Q: The target is the bacterial type IV secretion system putative lipoprotein VirB7, or possibly one domain of it. The binder is a nanobody of 112 residues, and both chains are numbered straight along the sequence shown. How does the starting design sit?
Target sequence: MKKILMYLVATIALAGCATRQISADQAQPVPTDRVFAFNTAGDGASGQLVVTRDVGAVGGACPLALYIDGTLAAHLRRGESVTLTVPAGSRIVSASFAGKGLCKWGDESAHRREISHMVTAGNKTSIRLALAHDGLIQVSPTAF
Starting design: EVQLVESGGGLVQAGGSLRLSCVASGISISGKLMAWYRQPPGNERDWVATIASSLLFYADSVKGRFTVSRDNAKNTLYLQMNSLEPEDTATYYCWDFAANIWGQGTLVTVSS

Modelled complex:
């Protein structure tokens, strides 16, 4: 019991967030000049992917770059959300610092975080972007 | 109040070395993303080096010459600058990513 709890605490501490989640309807939309791809449907089956960046002061000077299968989709500032039309199937959703503003160093692959995420045709799914004080970016599915 | 105070700047001949310090108060820097920037005379601030947890990143112009580190017990960030060139002349600033807070800067002048 103590070893299991110790492992869970250590895992939580490594993944801890210093920012606060908001829902997509509480967020500001990413302006169109910062949406670079997946803003219209292509050929074939697609679903909607809603990506929302947390609010809070941590990392507020640093936009995040969002990628779908390695393609730059958008730059998100804190408290922003974007809805993308993404090909159905298993997609790699990743984020890094955009290398803009104060975080010019931010496109290093060591800062990039990514997940595999299933996009179902005709459905909407949601992704949360969060930040920790150490600059760790978290990319996670969410019900919001 | 959160403060960052840089020190260790000065006049040095080309090829020389300096060690800059940034002492933090009001926050712990342990495990946090911290960075060094510099502002050459008449120019904008440029990124120099970042420490994020245990990862270290450097601008191309300083790789192999500069080293960023920290001492958690002293709550101090360091920049060791070796093989200094006149182009390294600038005011050097410490930066806290999380709070977006800067120090007041320390001047480094590299003479030829």
């Amino acid at each position: 019991m103590k070893k299991i709890l110790m492992y869970l605490v250590a895992t939580i501490a490594l993944a801890g967030c210093a920012t606060r989640q908001i829902s997509a309807d509480q967020a500001q939309p990413v302006p169109t000049d910062r949406v670079f791809a997946f803003n219209t449907a292509g050929d074939g089956a697609s679903g909607q992917l809603v990506v929302t960046r947390d609010v809070g002061a941590v990392g507020g000077a640093c936009p995040l770059a969002l990628y779908i299968d390695g393609t730059l989709a958008a730059h998100l500032r804190r408290g922003e959300s974007v809805t993308l039309t993404v090909p159905a199937g298993s997609r790699i959703v990743s984020a890094s610092f955009a290398g803009k503003g104060l975080c010019k160093w931010g496109d290093e692959s060591a800062h990039r975080r990514e997940i595999s995420h299933m996009v179902t045709a005709g459905n909407k799914t949601s992704i949360r972007l969060a930040l920790a004080h150490d600059g760790l970016i978290q990319v996670s599915p969410t019900a919001f | 109040e959160v403060q960052l105070v840089e020190s260790g700047g000065g006049l040095v001949q080309a090829g020389g070395s300096l060690r800059l310090s940034c002492v933090a108060s009001g926050i712990s820097i342990s495990g946090k993303l911290m960075a060094w920037y510099r502002q050459p005379p008449g120019n904008e601030r440029d990124w120099v080096a970042t420490i994020a947890s245990s990862l270290l990143f450097y601008a191309d112009s300083v790789k192999g010459r500069f080293t960023v580190s920290r001492d958690n017990a002293k709550n101090t960030l360091y920049l060791q600058m070796n093989s200094l060139e006149p182009e390294d002349t600038a005011t050097y600033y410490c930066w806290d990513f999380a709070a977006n807070i800067w120090g007041q800067g320390t001047l480094v002048t590299v003479s030829s």

A: Every structure here is modelled, and each result is a computed shift in binding that no experiment has measured. In the model, the nanobody covers a patch of target loops, strand residues and a short piece of helix. From CDR1, Lys32 packs against target His133, while Leu33 packs against target Trp105 and Asp134 and pairs backbone to backbone with target His133. In CDR2, Phe57 lies on target Ala110 and His111. In CDR3, Trp95 packs on target Leu102 and Trp105, Phe97 sits among target Gly59, Cys62, Phe97, Cys103 and Gly135, and Ala98 meets target Val58 and His133. Three framework residues help: Trp47 packs on target Trp105, Trp102 packs on target Leu102, and Tyr37's side chain hydrogen-bonds to the backbone of target Leu102.

Q: The starting design is the first template. What does the CDR1 edit Leu33Pro do?

A: With Leu33Pro, predicted binding is much weaker, so the template stays as it is. Leu33 had both side-chain packing and a backbone hydrogen bond to target His133; for the proline, the model finds no placement it can trust. Proline is rigid and lacks a backbone N-H, so it may disturb the local chain.

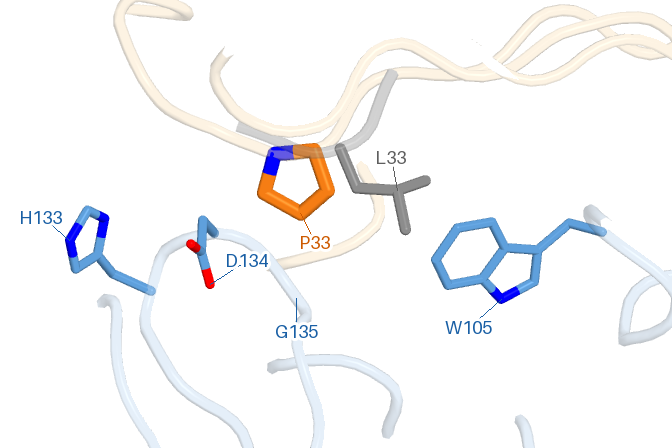
Close-up of Leu33Pro, with the old side chain in gray, the new one in orange and target Trp105, His133, Asp134 and Gly135 in blue. Each close-up shows one of several predicted models, with close polar atoms joined by dashes; the description keeps to bonds found in a majority of the models.

Q: Next is Asn100Glu, in CDR3. How does the template take it?

A: Badly: predicted binding is much weaker with Asn100Glu, and the edit is dropped. Asn100 only grazed target Ala61 and Leu102, yet the glutamate has no reliable modelled position. Glutamate is longer than asparagine and charged, so it may fit poorly in this spot.

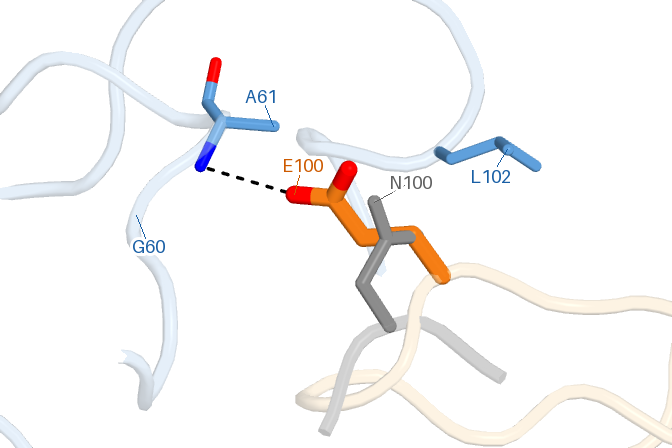
Close-up of Asn100Glu beside target Gly60, Ala61 and Leu102.

Q: What about Phe57Asp, which puts an acid in CDR2?

A: Phe57Asp leaves predicted binding about level, and the template keeps Phe57. The phenylalanine's packing on target Ala110 and His111 goes. In its place, the aspartate packs on target Gly106 and its side chain hydrogen-bonds to the backbone of target Asp107. The new polar contact may roughly offset the lost aromatic one.

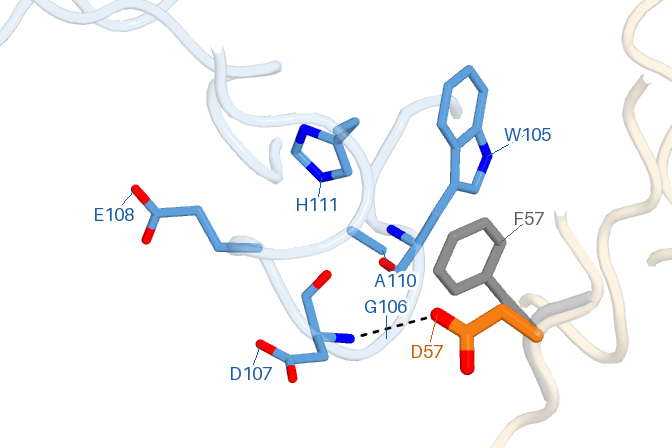
Close-up of Phe57Asp with target Trp105, Gly106, Asp107, Glu108, Ala110 and His111.

Q: Back at position 33, what happens with Leu33Met?

A: Predicted binding is much weaker with Leu33Met, and leucine stays. Leu33's contacts with target Trp105, Asp134 and His133 can't be traced in the variant, because the methionine's modelled position is unreliable. Methionine is also nonpolar and similar in size, so the contacts don't explain so large a drop.

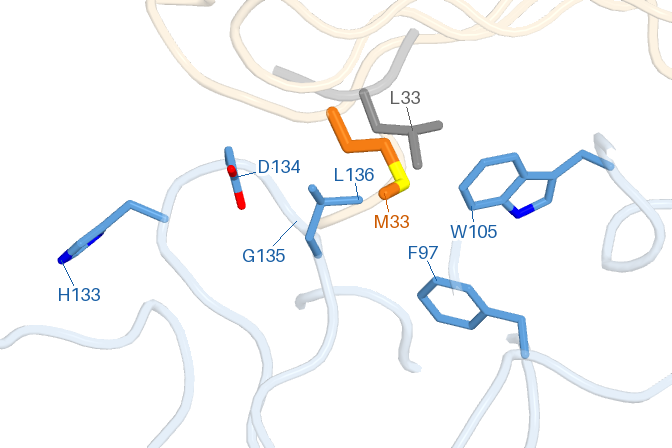
Close-up of Leu33Met with target Phe97, Trp105, His133, Asp134, Gly135 and Leu136.

Q: Now three edits arrive together: Leu33Tyr/Phe97Tyr/Asn100Met. What is the result?

A: For Leu33Tyr/Phe97Tyr/Asn100Met, predicted binding is much weaker, and none of the three is kept. They replace the leucine on target Trp105 and Asp134, the phenylalanine buried among target Gly59, Cys62, Phe97, Cys103 and Gly135, and the asparagine grazing target Ala61 and Leu102. None of the new side chains is placed with confidence. The added bulk and polarity may fit poorly, but this step can't say which edit does the harm.

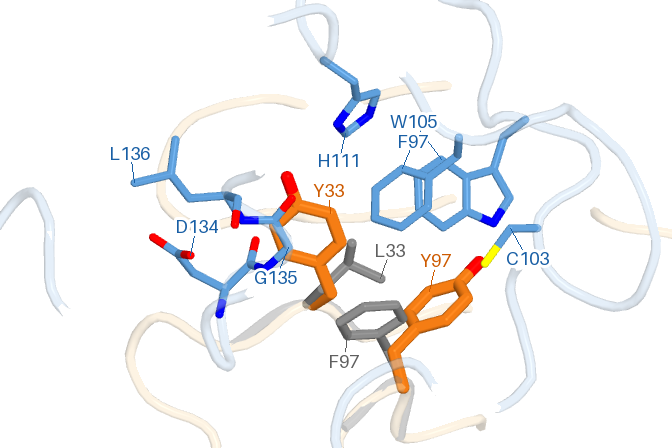
Close-up of Leu33Tyr and Phe97Tyr, laid onto the earlier design's pose, with target Phe97, Cys103, Trp105, His111, Asp134, Gly135 and Leu136.

Q: And Leu33Ile, which keeps position 33 nonpolar?

A: Leu33Ile makes predicted binding weaker, plainly though not drastically, so the template still has Leu33. Again the model can't fix the new side chain against target Trp105 and Asp134. Isoleucine has leucine's size and greasiness but branches closer to the backbone, so shape may matter here.

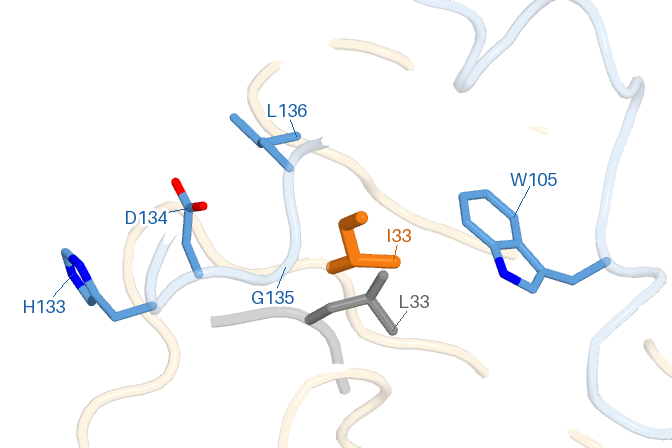
Close-up of Leu33Ile with target Trp105, His133, Asp134, Gly135 and Leu136.

Q: How does Ala52Gly, a small trim in CDR2, fare?

A: Ala52Gly brings no real change in predicted binding, and alanine is retained. Residue 52 makes only a light touch on target Asp134 before the edit and the same light touch after it. Removing one methyl group seems to cost little where so little contact exists.

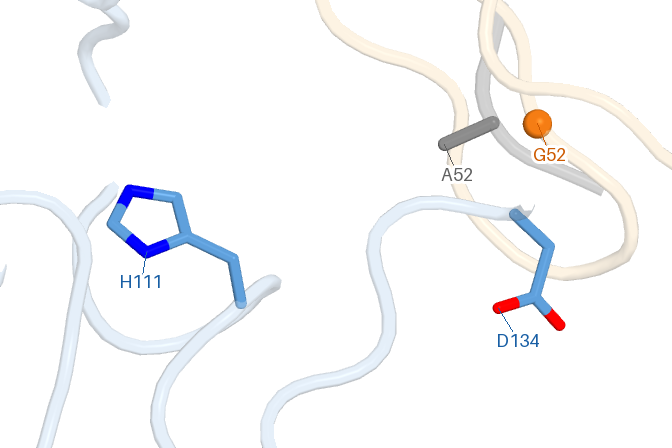
Close-up of Ala52Gly with target His111 and Asp134.

Q: The next step combines Thr50Tyr/Phe97Asp/Ala98Ile. What do the predictions say?

A: Predicted binding is much weaker with Thr50Tyr/Phe97Asp/Ala98Ile, and the template is unchanged. Thr50 had lightly touched target Trp105, Phe97 had filled its largely nonpolar site, and Ala98 had packed on target Val58 and His133. All three replacements lack a dependable pose. A charged aspartate in place of Phe97 is a plausible culprit, but the edits aren't separated.

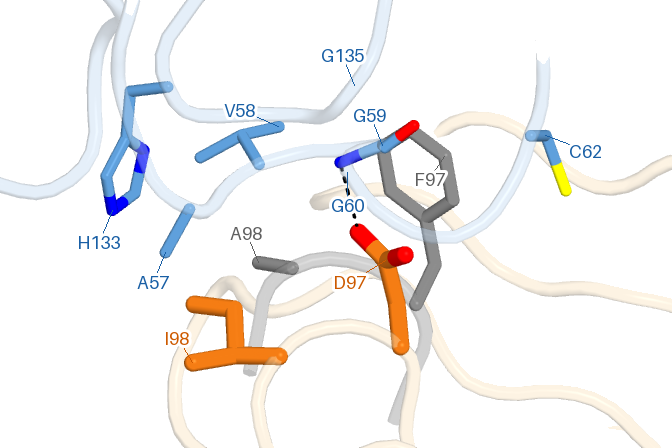
Close-up of Phe97Asp and Ala98Ile with target Ala57, Val58, Gly59, Gly60, Cys62, His133 and Gly135.

Q: What of Leu33Ile/Phe97Met/Ala98Ser?

A: Leu33Ile/Phe97Met/Ala98Ser also leaves predicted binding much weaker, and nothing carries forward. Contacts to target Trp105, Asp134 and Val58, and to the site around target Cys62, can no longer be assigned with confidence. Leu33Ile is already unfavorable alone, so it probably contributes; the shares of Phe97Met and Ala98Ser remain unknown.

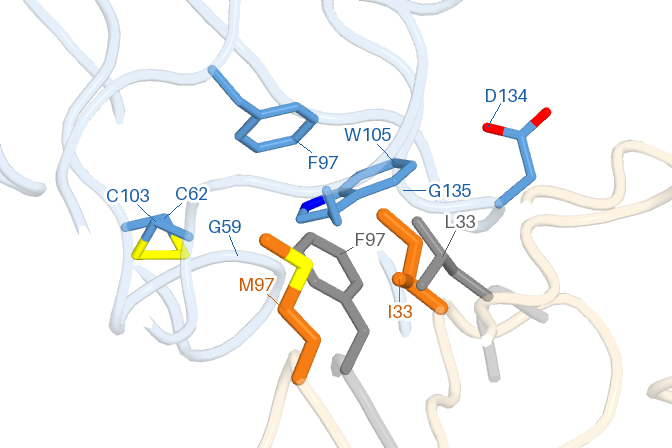
Close-up of Leu33Ile and Phe97Met with target Gly59, Cys62, Phe97, Cys103, Trp105, Asp134 and Gly135.

Q: Then Gly31His, at the edge of CDR1?

A: Predicted binding holds steady with Gly31His, and glycine remains in the template. The glycine just reaches target Asp134, and so does the histidine. The larger side chain apparently finds no substantial new partner.

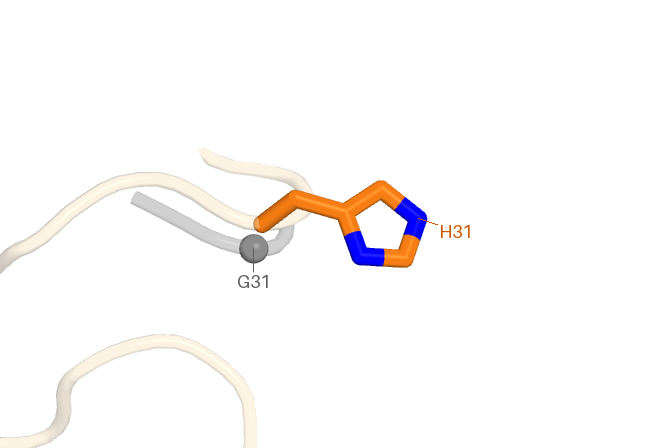
Close-up of Gly31His, with no target residue close enough to be drawn.

Q: Another triple follows: Lys32Tyr/Phe57Tyr/Asn100Asp. Where does it land?

A: Lys32Tyr/Phe57Tyr/Asn100Asp comes out about even in predicted binding, so the template keeps its original residues. Tyr32 packs on target His133 as the lysine did. Tyr57 keeps target His111 but trades Ala110 for Trp105, and Asp100 still only skims target Ala61 and Leu102. The binder's Phe97 also picks up target Val58. Largely preserved contacts fit the flat result, though opposing effects could be hidden in the set.

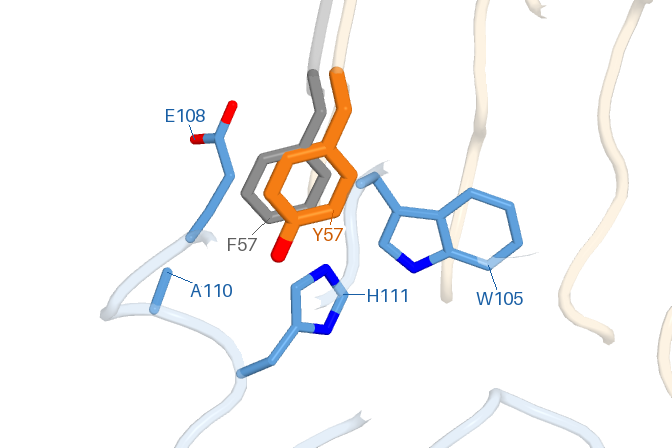
Close-up of Phe57Tyr with target Trp105, Glu108, Ala110 and His111.

Q: What does Leu55Arg do in CDR2?

A: Leu55Arg gives stronger predicted binding, and it joins the template. Leu55 had no steady contact with the target, while Arg55 lightly touches target Ala110, Asp134 and Leu136. Trp47 also gains packing on target Gly106. Arginine's positive charge near the acidic Asp134 may help.

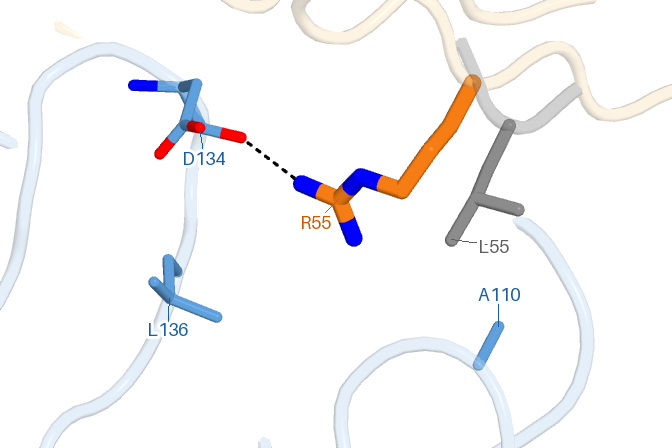
Close-up of Leu55Arg with target Ala110, Asp134 and Leu136.

Q: With Arg55 in the template, what follows from Ala99Tyr in CDR3?

A: Predicted binding is stronger again with Ala99Tyr, which is carried forward alongside Arg55. Ala99 made no lasting contact; Tyr99 packs on target Ala57 and Val58, and Trp47 adds packing on target Lys104. A broad aromatic ring probably covers these small nonpolar residues better than a methyl group can.

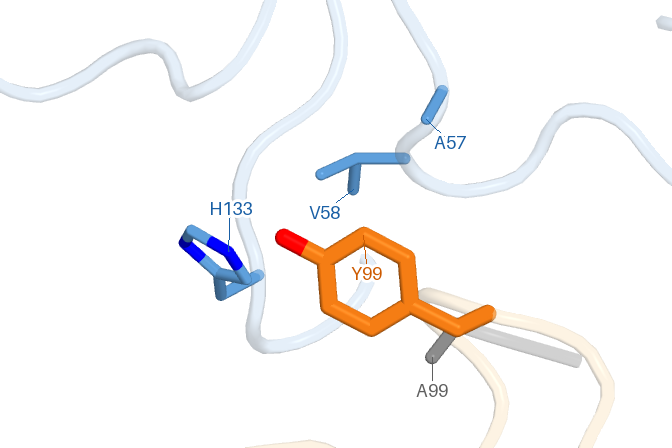
Close-up of Ala99Tyr with target Ala57, Val58 and His133.

Q: The template now holds Arg55 and Tyr99. How does Lys32Phe change it?

A: Lys32Phe makes no clear difference to predicted binding, and Lys32 stays. Both residues pack on target His133. The aromatic ring seems able to replace the lysine there without adding much.

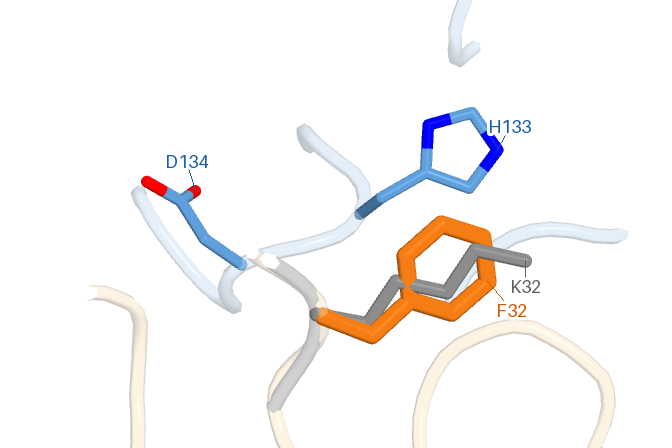
Close-up of Lys32Phe with target His133 and Asp134.

Q: And Lys32Gly, which removes that side chain?

A: Lys32Gly is also neutral in predicted binding, and it isn't adopted. Gly32 makes only slight contact with target His133 and Asp134, and Trp47 loses its packing on target Lys104. The lysine's packing therefore seems to contribute little overall.

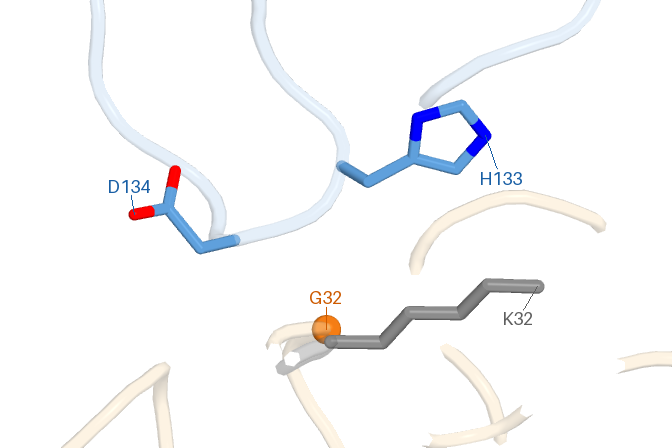
Close-up of Lys32Gly with target His133 and Asp134.

Q: What happens when Gly31His/Lys32Phe/Thr50Asn are made together?

A: Gly31His/Lys32Phe/Thr50Asn yields stronger predicted binding, and all three enter the template. Phe32 keeps the packing on target His133, Asn50 keeps Thr50's packing on target Trp105, and His31 lightly touches target His133 and Asp134. Elsewhere, Tyr37 gains a hydrogen bond to target Trp105, Ser53 gains one to target Asp134, and Phe97 reaches target Leu131, while Trp47 loses target Lys104. Gly31His and Lys32Phe were each neutral alone, on earlier templates. Thr50Asn was never isolated, so the gain belongs to the set.

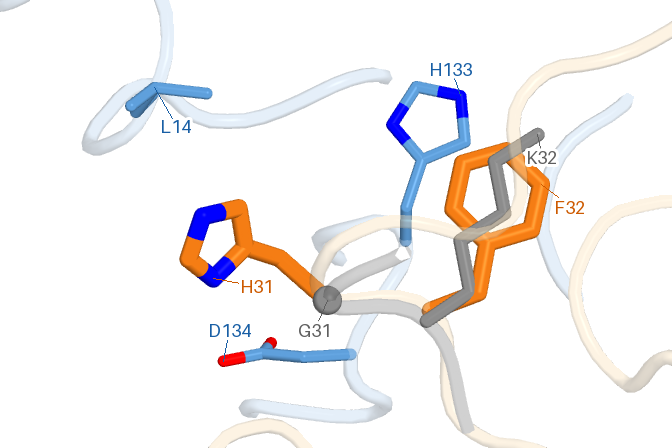
Close-up of Gly31His and Lys32Phe with target Leu14, His133 and Asp134.

Q: Which design is the overall best?

A: It is this template, with Gly31His, Lys32Phe, Thr50Asn, Leu55Arg and Ala99Tyr. Its predicted binding is much stronger than the starting design's, though confidence in the modelled interface is only moderate.
Final design: EVQLVESGGGLVQAGGSLRLSCVASGISISHFLMAWYRQPPGNERDWVANIASSRLFYADSVKGRFTVSRDNAKNTLYLQMNSLEPEDTATYYCWDFAYNIWGQGTLVTVSS

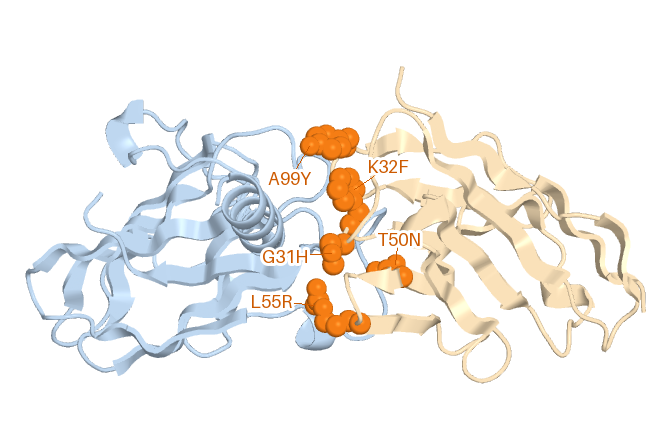
The whole final complex, with the target in pale blue, the binder in pale orange and the side chains that differ from the start as orange spheres.

Q: So what does this target want from a binder?

A: The predictions favor a nonpolar and aromatic core around target Trp105, Leu102 and the loop at 57 to 62. Leucine suits binder position 33: proline, methionine and isoleucine each weaken predicted binding there on their own. Phenylalanine at 97 fills the central site, and every set that replaces it does worse, but no step tests it alone. Tyrosine at 99 is favored for covering target Ala57 and Val58.

Around target Asp134, arginine at 55 is favored, with the caution that it also lies near target Arg113, a like charge. Asparagine at 50 is supported only as part of a set.

Other positions are forgiving. Position 32 accepts lysine, phenylalanine or glycine with little change, and 57 tolerates aspartate alone or tyrosine within a set. At 100, glutamate is best avoided, while aspartate passes in combination. The safest course the predictions suggest is to leave Leu33 and Phe97 alone and look for gains at positions that begin with little contact, as 55 and 99 did.